Reading a nanobody's interface with a rubrerythrin domain

The surface this nanobody covers is a helical face of a rubrerythrin diiron-binding domain-containing protein from Eubacteriales. It mixes hydrophobic side chains with polar and charged ones, and it meets all three of the binder's CDR loops as well as part of its framework.

Target sequence: MPAKKRVQLIKAQQGELDAVIVYRRLAEAVDDKTSKKTFLRIAADEGKHASILKKYTNETLQARNFKAIVVTNLYKILGSRFTLKLLEKGELKAVEGYSQLVSDFPSIGDIIRDEAIHANLLKKM

Starting nanobody, 118 residues: QWQLVESGGGLVQAGGSLRLSCTASGFTIDDYYFGWYRQTAGNEREWVAFITDDSLTFYADSVKGRFTISRDNAKNTVYLQMNSLKPEDTAVYYCAARGDEPNGPQHWGQGTPVTVSS

Co-folded model of the target and the binder:
């Protein structure tokens, strides 16, 4: 595996692990049962994506809290509309990044599908 | 009951074009997300393109700029326009549909073979 692609995969794996914490904390912060369920579904999918990427990287990484703290505070201060749009854009950016890797790492196709679905779910919230 | 049927595959010279169709029966495609995948012998199925129910599109970098996914809900059909074909595009092409339900199944077509000769 080329070193550049390995770095990209490790960064992606870390990003997926951090996203699990982001969506779990958002689920805790919302009262609406439908929104909570959607966030928990997305969190579970991000964990599965981290596992897919780990099969390629063979790295054990730890989820970090920083992004979750920032996003939760944005939700509280600026409201759900702004934060949901930011999350939607983040999911679409992930699709763009993964599209560069999928020909070399075919299992990433499942991640792209899920990220595109996540972006659409967030848009419709 | 529910069916996806791909068509439009065949033999084409390098640099040529093909349009694949994926027609659904037994359900309407309006609220469904569609993907095109391709597979060569001995390899995993590779994602090629994806289209949401709102017609937002995504492509693998290997096909970006050459392939275009589209949908026509009135005809209950999703298309893959393949231009500037290369021998590397030779594969069986599959259409897949998925709703937005958390644990909903992905429905597959039977596949349509595409051969690009040099």
């Amino acid at each position: 595996m080329p070193a550049k692609k390995r770095v990209q995969l490790i960064k992606a794996q870390q990003g997926e692990l951090d996203a699990v914490i982001v969506y779990r904390r958002l689920a805790e912060a919302v009262d609406d049962k439908t929104s909570k369920k959607t966030f928990l579904r997305i969190a579970a999918d991000e964990g599965k994506h981290a596992s897919i990427l780990k099969k390629y990287t063979n790295e054990t990484l730890q989820a970090r809290n920083f992004k979750a703290i920032v996003v939760t505070n944005l939700y509280k201060i600026l409201g759900s509309r702004f934060t949901l749009k930011l999350l939607e854009k983040g999911e679409l950016k992930a699709v763009e990044g993964y599209s560069q890797l999928v020909s070399d790492f075919p299992s990433i196709g499942d991640i792209i599908r899920d990220e595109a679905i996540h972006a659409n779910l967030l848009k419709k919230m | 009951q529910w069916q996806l049927v791909e068509s439009g595959g065949g033999l084409v010279q390098a640099g040529g074009s093909l349009r694949l169709s994926c027609t659904a029966s037994g359900f309407t495609i309006d609220d469904y997300y569609f993907g095109w995948y391709r597979q060569t012998a001995g390899n995993e199925r590779e994602w090629v393109a994806f289209i949401t129910d709102d017609s937002l599109t995504f492509y693998a970098d290997s096909v970006k700029g050459r392939f275009t996914i589209s949908r026509d809900n009135a005809k209950n059909t999703v298309y893959l326009q393949m231009n500037s074909l290369k021998p590397e595009d030779t594969a069986v092409y599959y259409c897949a549909a998925r709703g937005d339900e958390p644990n909903g199944p992905q429905h597959w077509g039977q596949g349509t073979p595409v051969t690009v000769s040099s």

All structures and outcomes here are model predictions, and none is an experimental measurement. Numbering runs sequentially along each chain and follows no antibody scheme. Target residues are always marked as such, and the rest belong to the binder. Each mutant is made from the best design so far and compared with it.

Problem: Is L56->R an upgrade?

Solution: Yes, a large predicted upgrade, and it is carried forward. In CDR2, leucine only grazes target L92, whereas arginine forms a salt bridge with target E88. That pairing seems to outweigh the nearby positive charge of target K123.

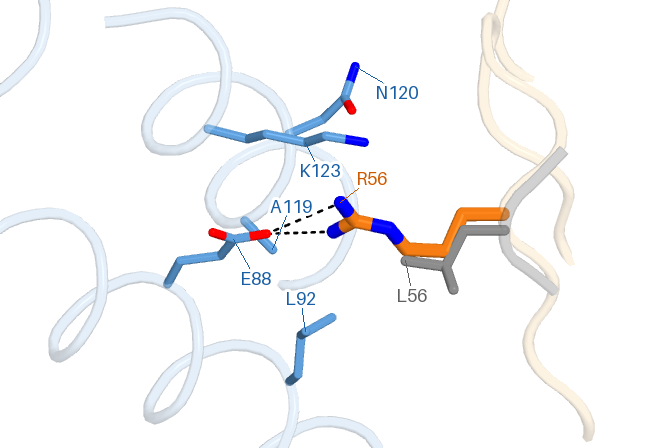
L56->R, with the old side chain in gray, the new one in orange, and target E88, L92, A119, N120 and K123 in blue. Here and below, any dashes link polar atoms that lie close in one sampled model; the discussion ignores those that don't recur across predictions.

Problem: Is binding impaired by P102->G?

Solution: No, predicted binding is preserved, though with no gain proline stays. Its packing against target R41 fades with glycine, but the backbone of its CDR3 neighbor E101 gains a hydrogen bond to that arginine, which may compensate.

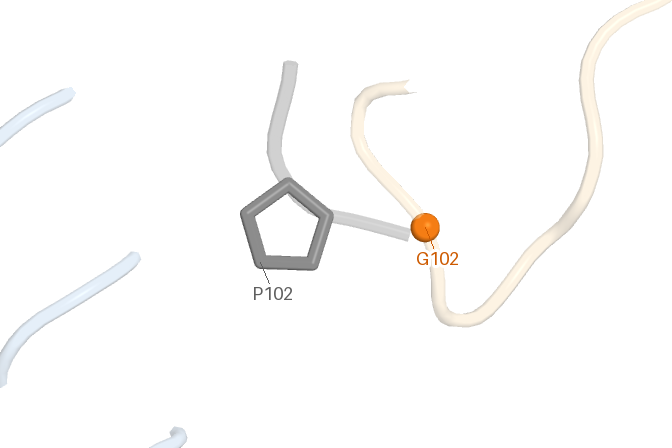
P102->G, with the old binder laid onto the new pose.

Problem: Would Y33->I be considered an affinity-maturing change?

Solution: No, it sharply erodes predicted affinity. The CDR1 tyrosine rests against target I117 and N120 and hydrogen-bonds to the latter. Isoleucine keeps only target I117, and the D100 backbone loses its bond to target R41. The shorter side chain apparently cannot span the site.

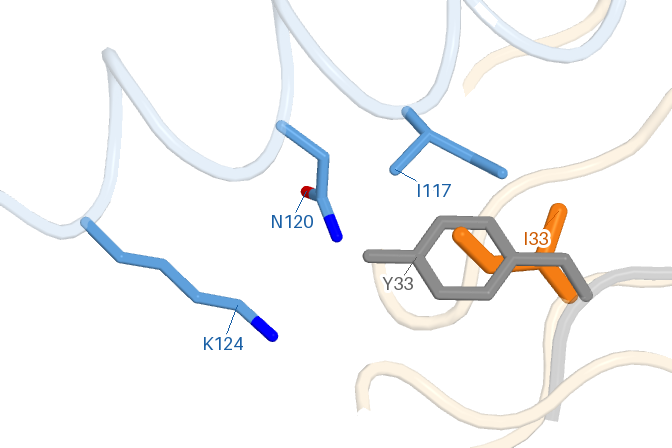
Y33->I beside target I117, N120 and K124.

Problem: May I ask whether Y59->R is bad news for binding?

Solution: The prediction is neither good news nor bad, so tyrosine stays. This CDR2 position hydrogen-bonds to target S99 through its backbone, which arginine does too.

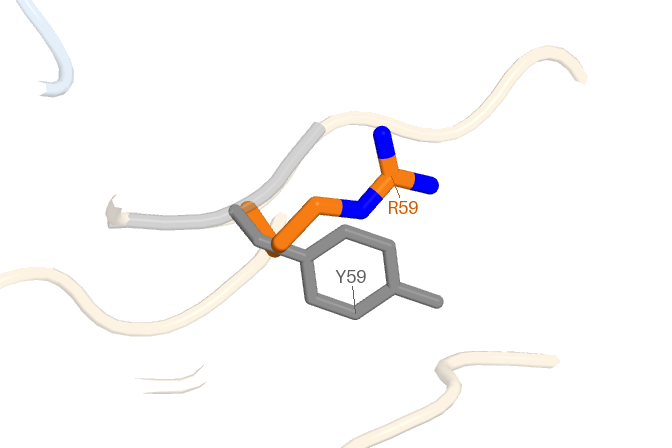
A close-up of Y59->R.

Problem: Can you tell whether Q106->W damages the interface?

Solution: Yes, binding is expected to suffer. In CDR3, glutamine only brushes target R113. Tryptophan packs against it, Y37 gains packing and a hydrogen bond there, and R98 is no longer close to its like charge. These contacts look favorable and do not explain the loss.

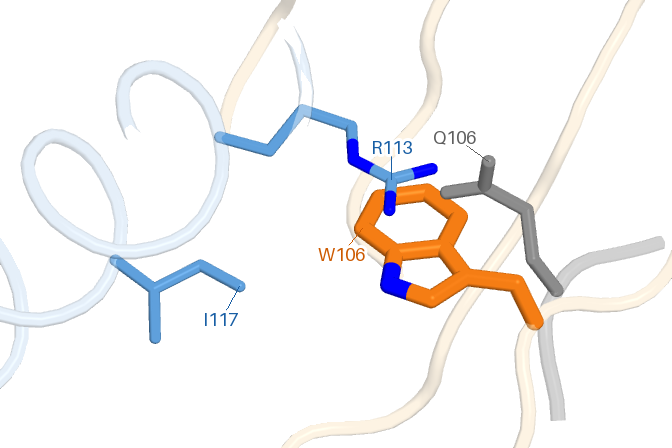
Q106->W beside target R113 and I117.

Problem: Weaker or stronger, the binder with F50->E?

Solution: Weaker, by prediction. The CDR2 phenylalanine lies against target R113 and A116. Glutamate keeps the first and adds a salt bridge to it, but leaves the second, while Y33 loses its hydrogen bond to target N120. Gains elsewhere, including a bridge from R98 to target D114, fall short, suggesting that the ring's nonpolar surface is worth more here than a charge pair.

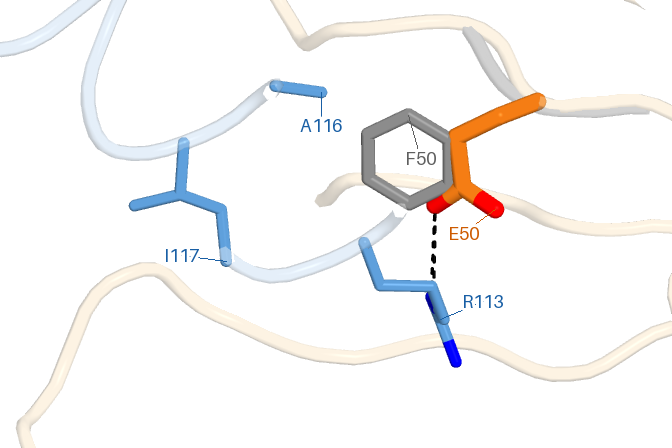
F50->E beside target R113, A116 and I117.

Problem: Is Y33->E an upgrade?

Solution: No, a large predicted downgrade. Glutamate gives up target I117 and N120 for a salt bridge with target R41, and the whole binder shifts. Its framework loses contacts with target V102, S103 and P106 and gains others with target S107 and R113. As with isoleucine, the missing ring is a plausible cause.

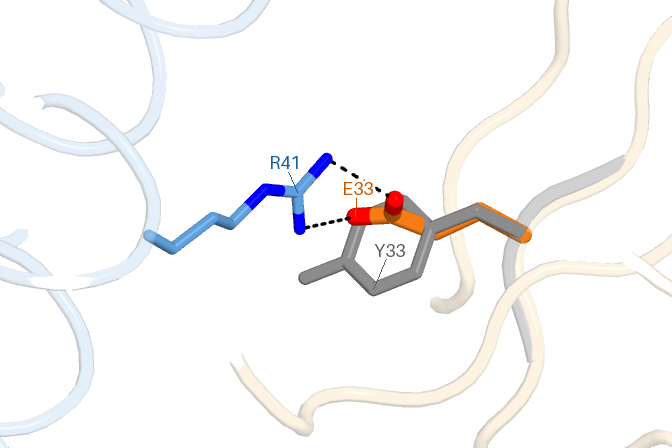
Y33->E beside target R41, with the old binder laid onto the new pose.

Problem: Is binding impaired by F58->V?

Solution: Yes, modelled binding is severely impaired. This CDR2 ring covers a hydrophobic patch of target L92, V95 and A116, and valine reaches only target V95. Other contacts rearrange, with Y59 losing a hydrogen bond to target S99 and D61 gaining one, but the reduced coverage is the likelier cause.

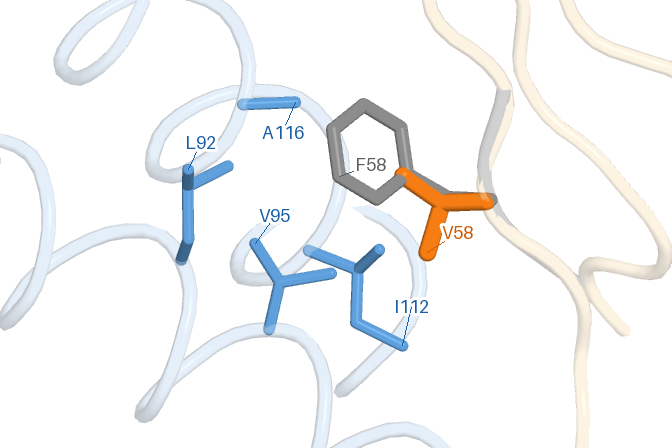
F58->V beside target L92, V95, I112 and A116.

Problem: Would R56->Q be considered an affinity-maturing change?

Solution: No, it erodes computed affinity. Neutral glutamine avoids repulsion from target K123, which it just skims, but forfeits the salt bridge with target E88. A new bridge between R98 and target D114 apparently cannot replace it.

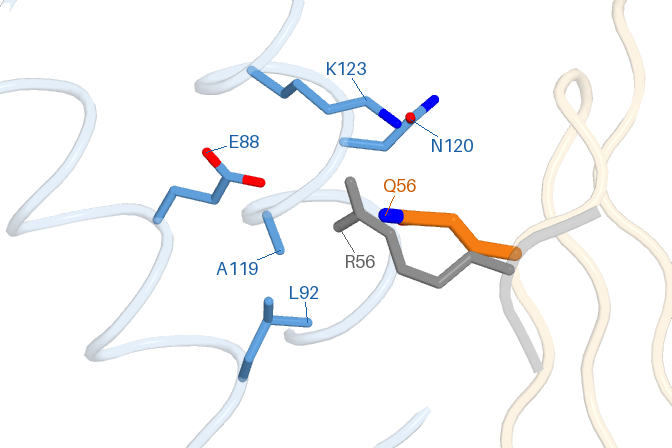
R56->Q beside target E88, L92, A119, N120 and K123.

Problem: If you don't mind my asking, is Q106->D bad news for binding?

Solution: Yes, it is predicted to be bad news. Aspartate turns a faint contact with target R113 into a salt bridge, so the contacts again fail to explain the result. Both replacements engage that arginine more closely, and both fare worse than glutamine.

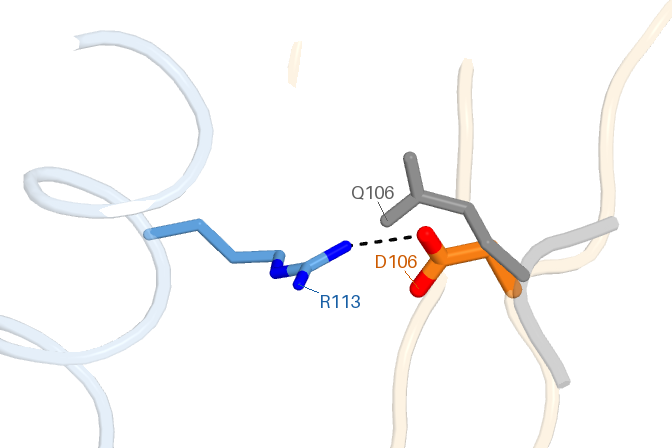
Q106->D beside target R113.

Problem: Could you tell me whether D100->Y damages the interface?

Solution: Yes, binding likely suffers, according to the model. The backbone of this CDR3 aspartate hydrogen-bonds to target R41. Tyrosine loses that bond and scarcely reaches target I117, although R56 gains packing against target L92. The bulkier residue may alter how the loop sits.

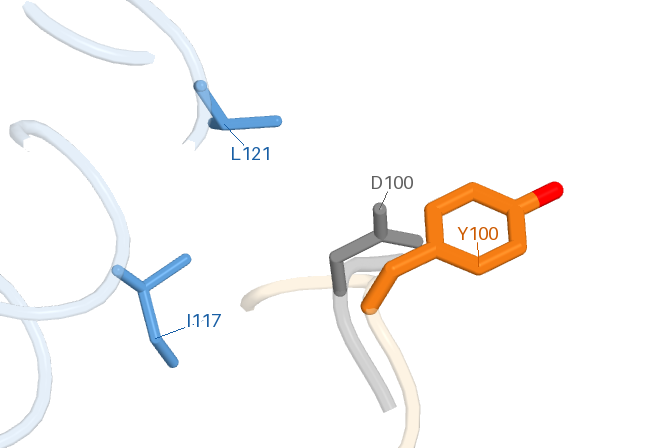
D100->Y beside target I117 and L121.

Problem: Weaker or stronger, the binder with N103->D?

Solution: Stronger, by prediction, and the change joins R56 in the best design so far. In CDR3, asparagine makes only slight contact with target K48, while the similarly sized aspartate forms a salt bridge with it. The attraction appears to exceed any repulsion from nearby target D45.

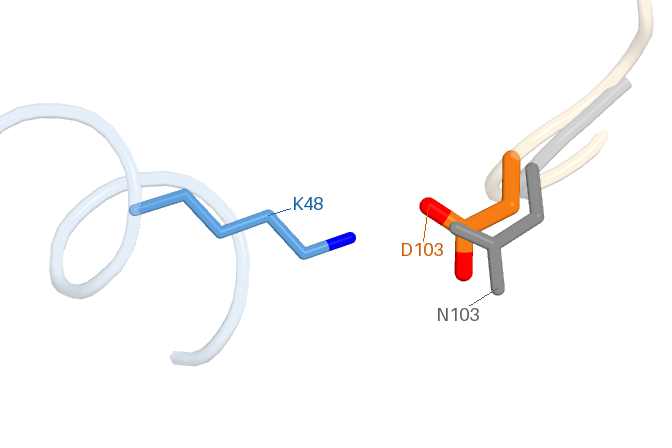
N103->D beside target K48.

Problem: Is R98->G an upgrade?

Solution: No, a steep downgrade in the model. This CDR3 arginine sits near the like charges of target R41 and R113, yet it also packs against target R113 and I117. Glycine makes no lasting contact, and packing is also lost between F50 and target I117 and between P102 and target R41. The long side chain probably both fills space and supports its neighbors.

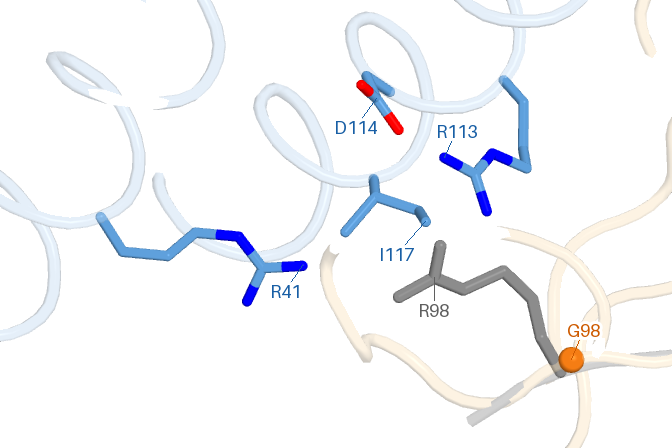
R98->G beside target R41, R113, D114 and I117.

Problem: Is binding impaired by Y33->I now that D103 is in place?

Solution: Yes, predicted binding is again badly impaired. Isoleucine keeps target I117 but loses both the packing and the hydrogen bond at target N120. This time E46 also stops packing against target S103, and R98 against target I117.

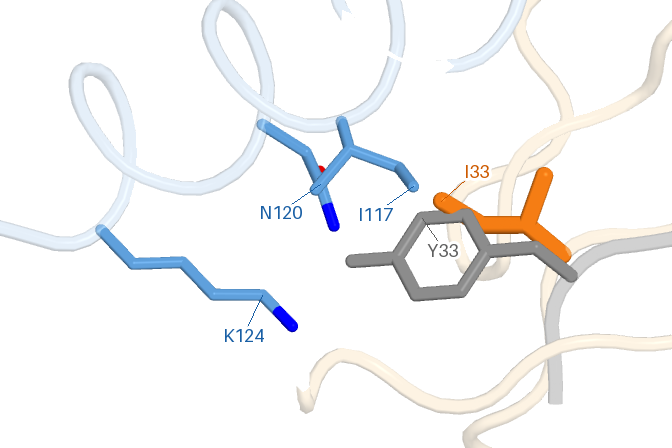
Y33->I beside target I117, N120 and K124.

Problem: Would G99->T be considered an affinity-maturing change?

Solution: Yes, it matures predicted affinity and is carried forward. Both residues merely graze target I117 from CDR3, so the effect seems indirect. D54 and R56 gain hydrogen bonds to target N120, while Y33 loses its own and F50 stops packing against target I117. Threonine may restrain the loop, but the contacts do not establish that.

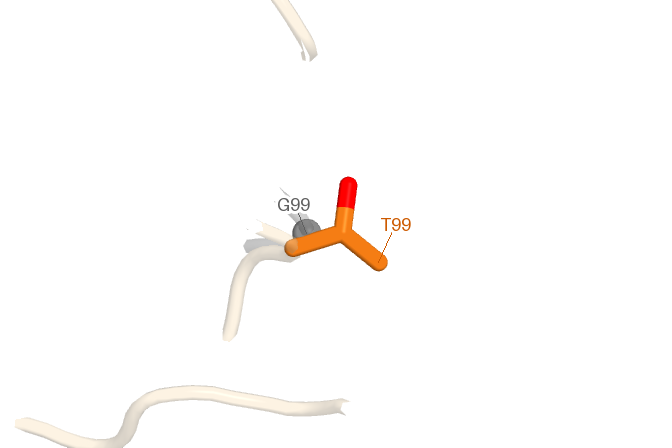
A close-up of G99->T.

Problem: May I ask whether Y59->M is bad news for binding?

Solution: It is computed to be neither good nor bad, and tyrosine stays. The backbone hydrogen bond to target S99 dwindles to a light touch, suggesting that neither this bond nor the ring contributes much.

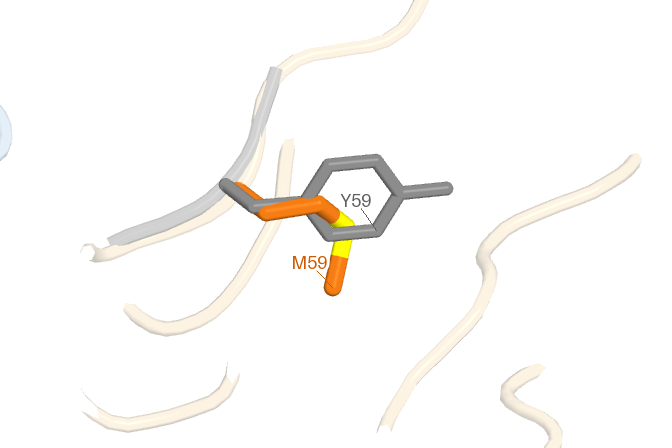
A close-up of Y59->M.

Problem: Can you tell whether D53->T damages the interface?

Solution: No, binding is expected to hold, though without a gain aspartate stays. From CDR2 it makes a hydrogen bond to target N120 and a salt bridge with target K124, and threonine hardly meets either. These polar contacts may offer little beyond what water already provides.

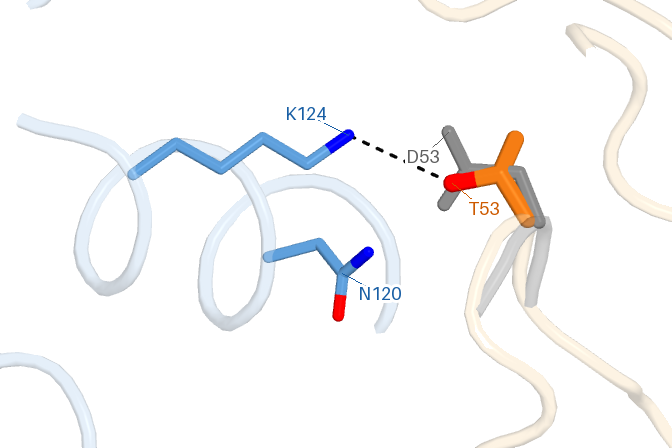
D53->T beside target N120 and K124.

Problem: Weaker or stronger, the binder with R56->L?

Solution: Far weaker, by prediction. Arginine now bridges to target E88, lies along target L92 and hydrogen-bonds to target N120. Leucine retains only a glancing contact with target L92, and D54 loses its bond to target N120 as Y33 regains one. Together with the glutamine mutant, this points to a need for both reach and positive charge.

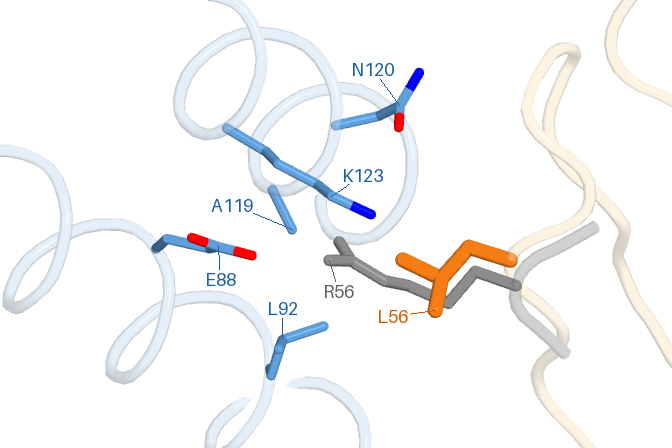
R56->L beside target E88, L92, A119, N120 and K123.

The best design overall carries L56->R/G99->T/N103->D. It is predicted to bind far better than the starting nanobody, and its interface is modelled with confidence.

Its sequence: QWQLVESGGGLVQAGGSLRLSCTASGFTIDDYYFGWYRQTAGNEREWVAFITDDSRTFYADSVKGRFTISRDNAKNTVYLQMNSLKPEDTAVYYCAARTDEPDGPQHWGQGTPVTVSS

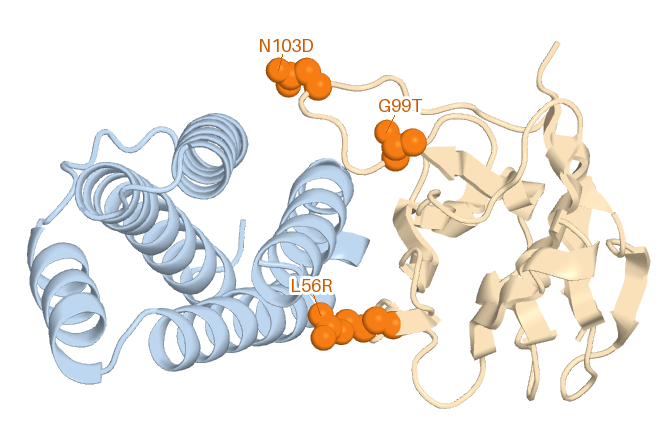
The whole final complex, with the target in pale blue, the binder in pale orange and the side chains that differ from the start as orange spheres.

Against this target, the predictions favor large side chains that lie across the helices. They prefer tyrosine at 33 over target I117 and N120, phenylalanine at 58 over target L92, V95 and A116, and phenylalanine at 50 over target R113 and A116. Arginine at 98 belongs in this group despite its positive neighbors. At 33, packing probably matters more than the hydrogen bond, which the best design lacks.

Around that core, the predictions favor arginine at 56 for target E88 and aspartate at 103 for target K48, along with threonine at 99, aspartate at 100 and glutamine at 106. Positions 53, 59 and 102 tolerate the replacements tried. Framework contacts, such as W47 against target V102, G109 and I112, persist in the best design but are never tested directly.

The predictions discourage shrinking the core side chains, trading the rings at 33 or 50 for salt bridges, adding bulk at 100, and pressing position 106 onto target R113. They favor a new charge pair where it sacrifices little packing, as at 56 and 103, though position 106 shows that even then a gain is not assured.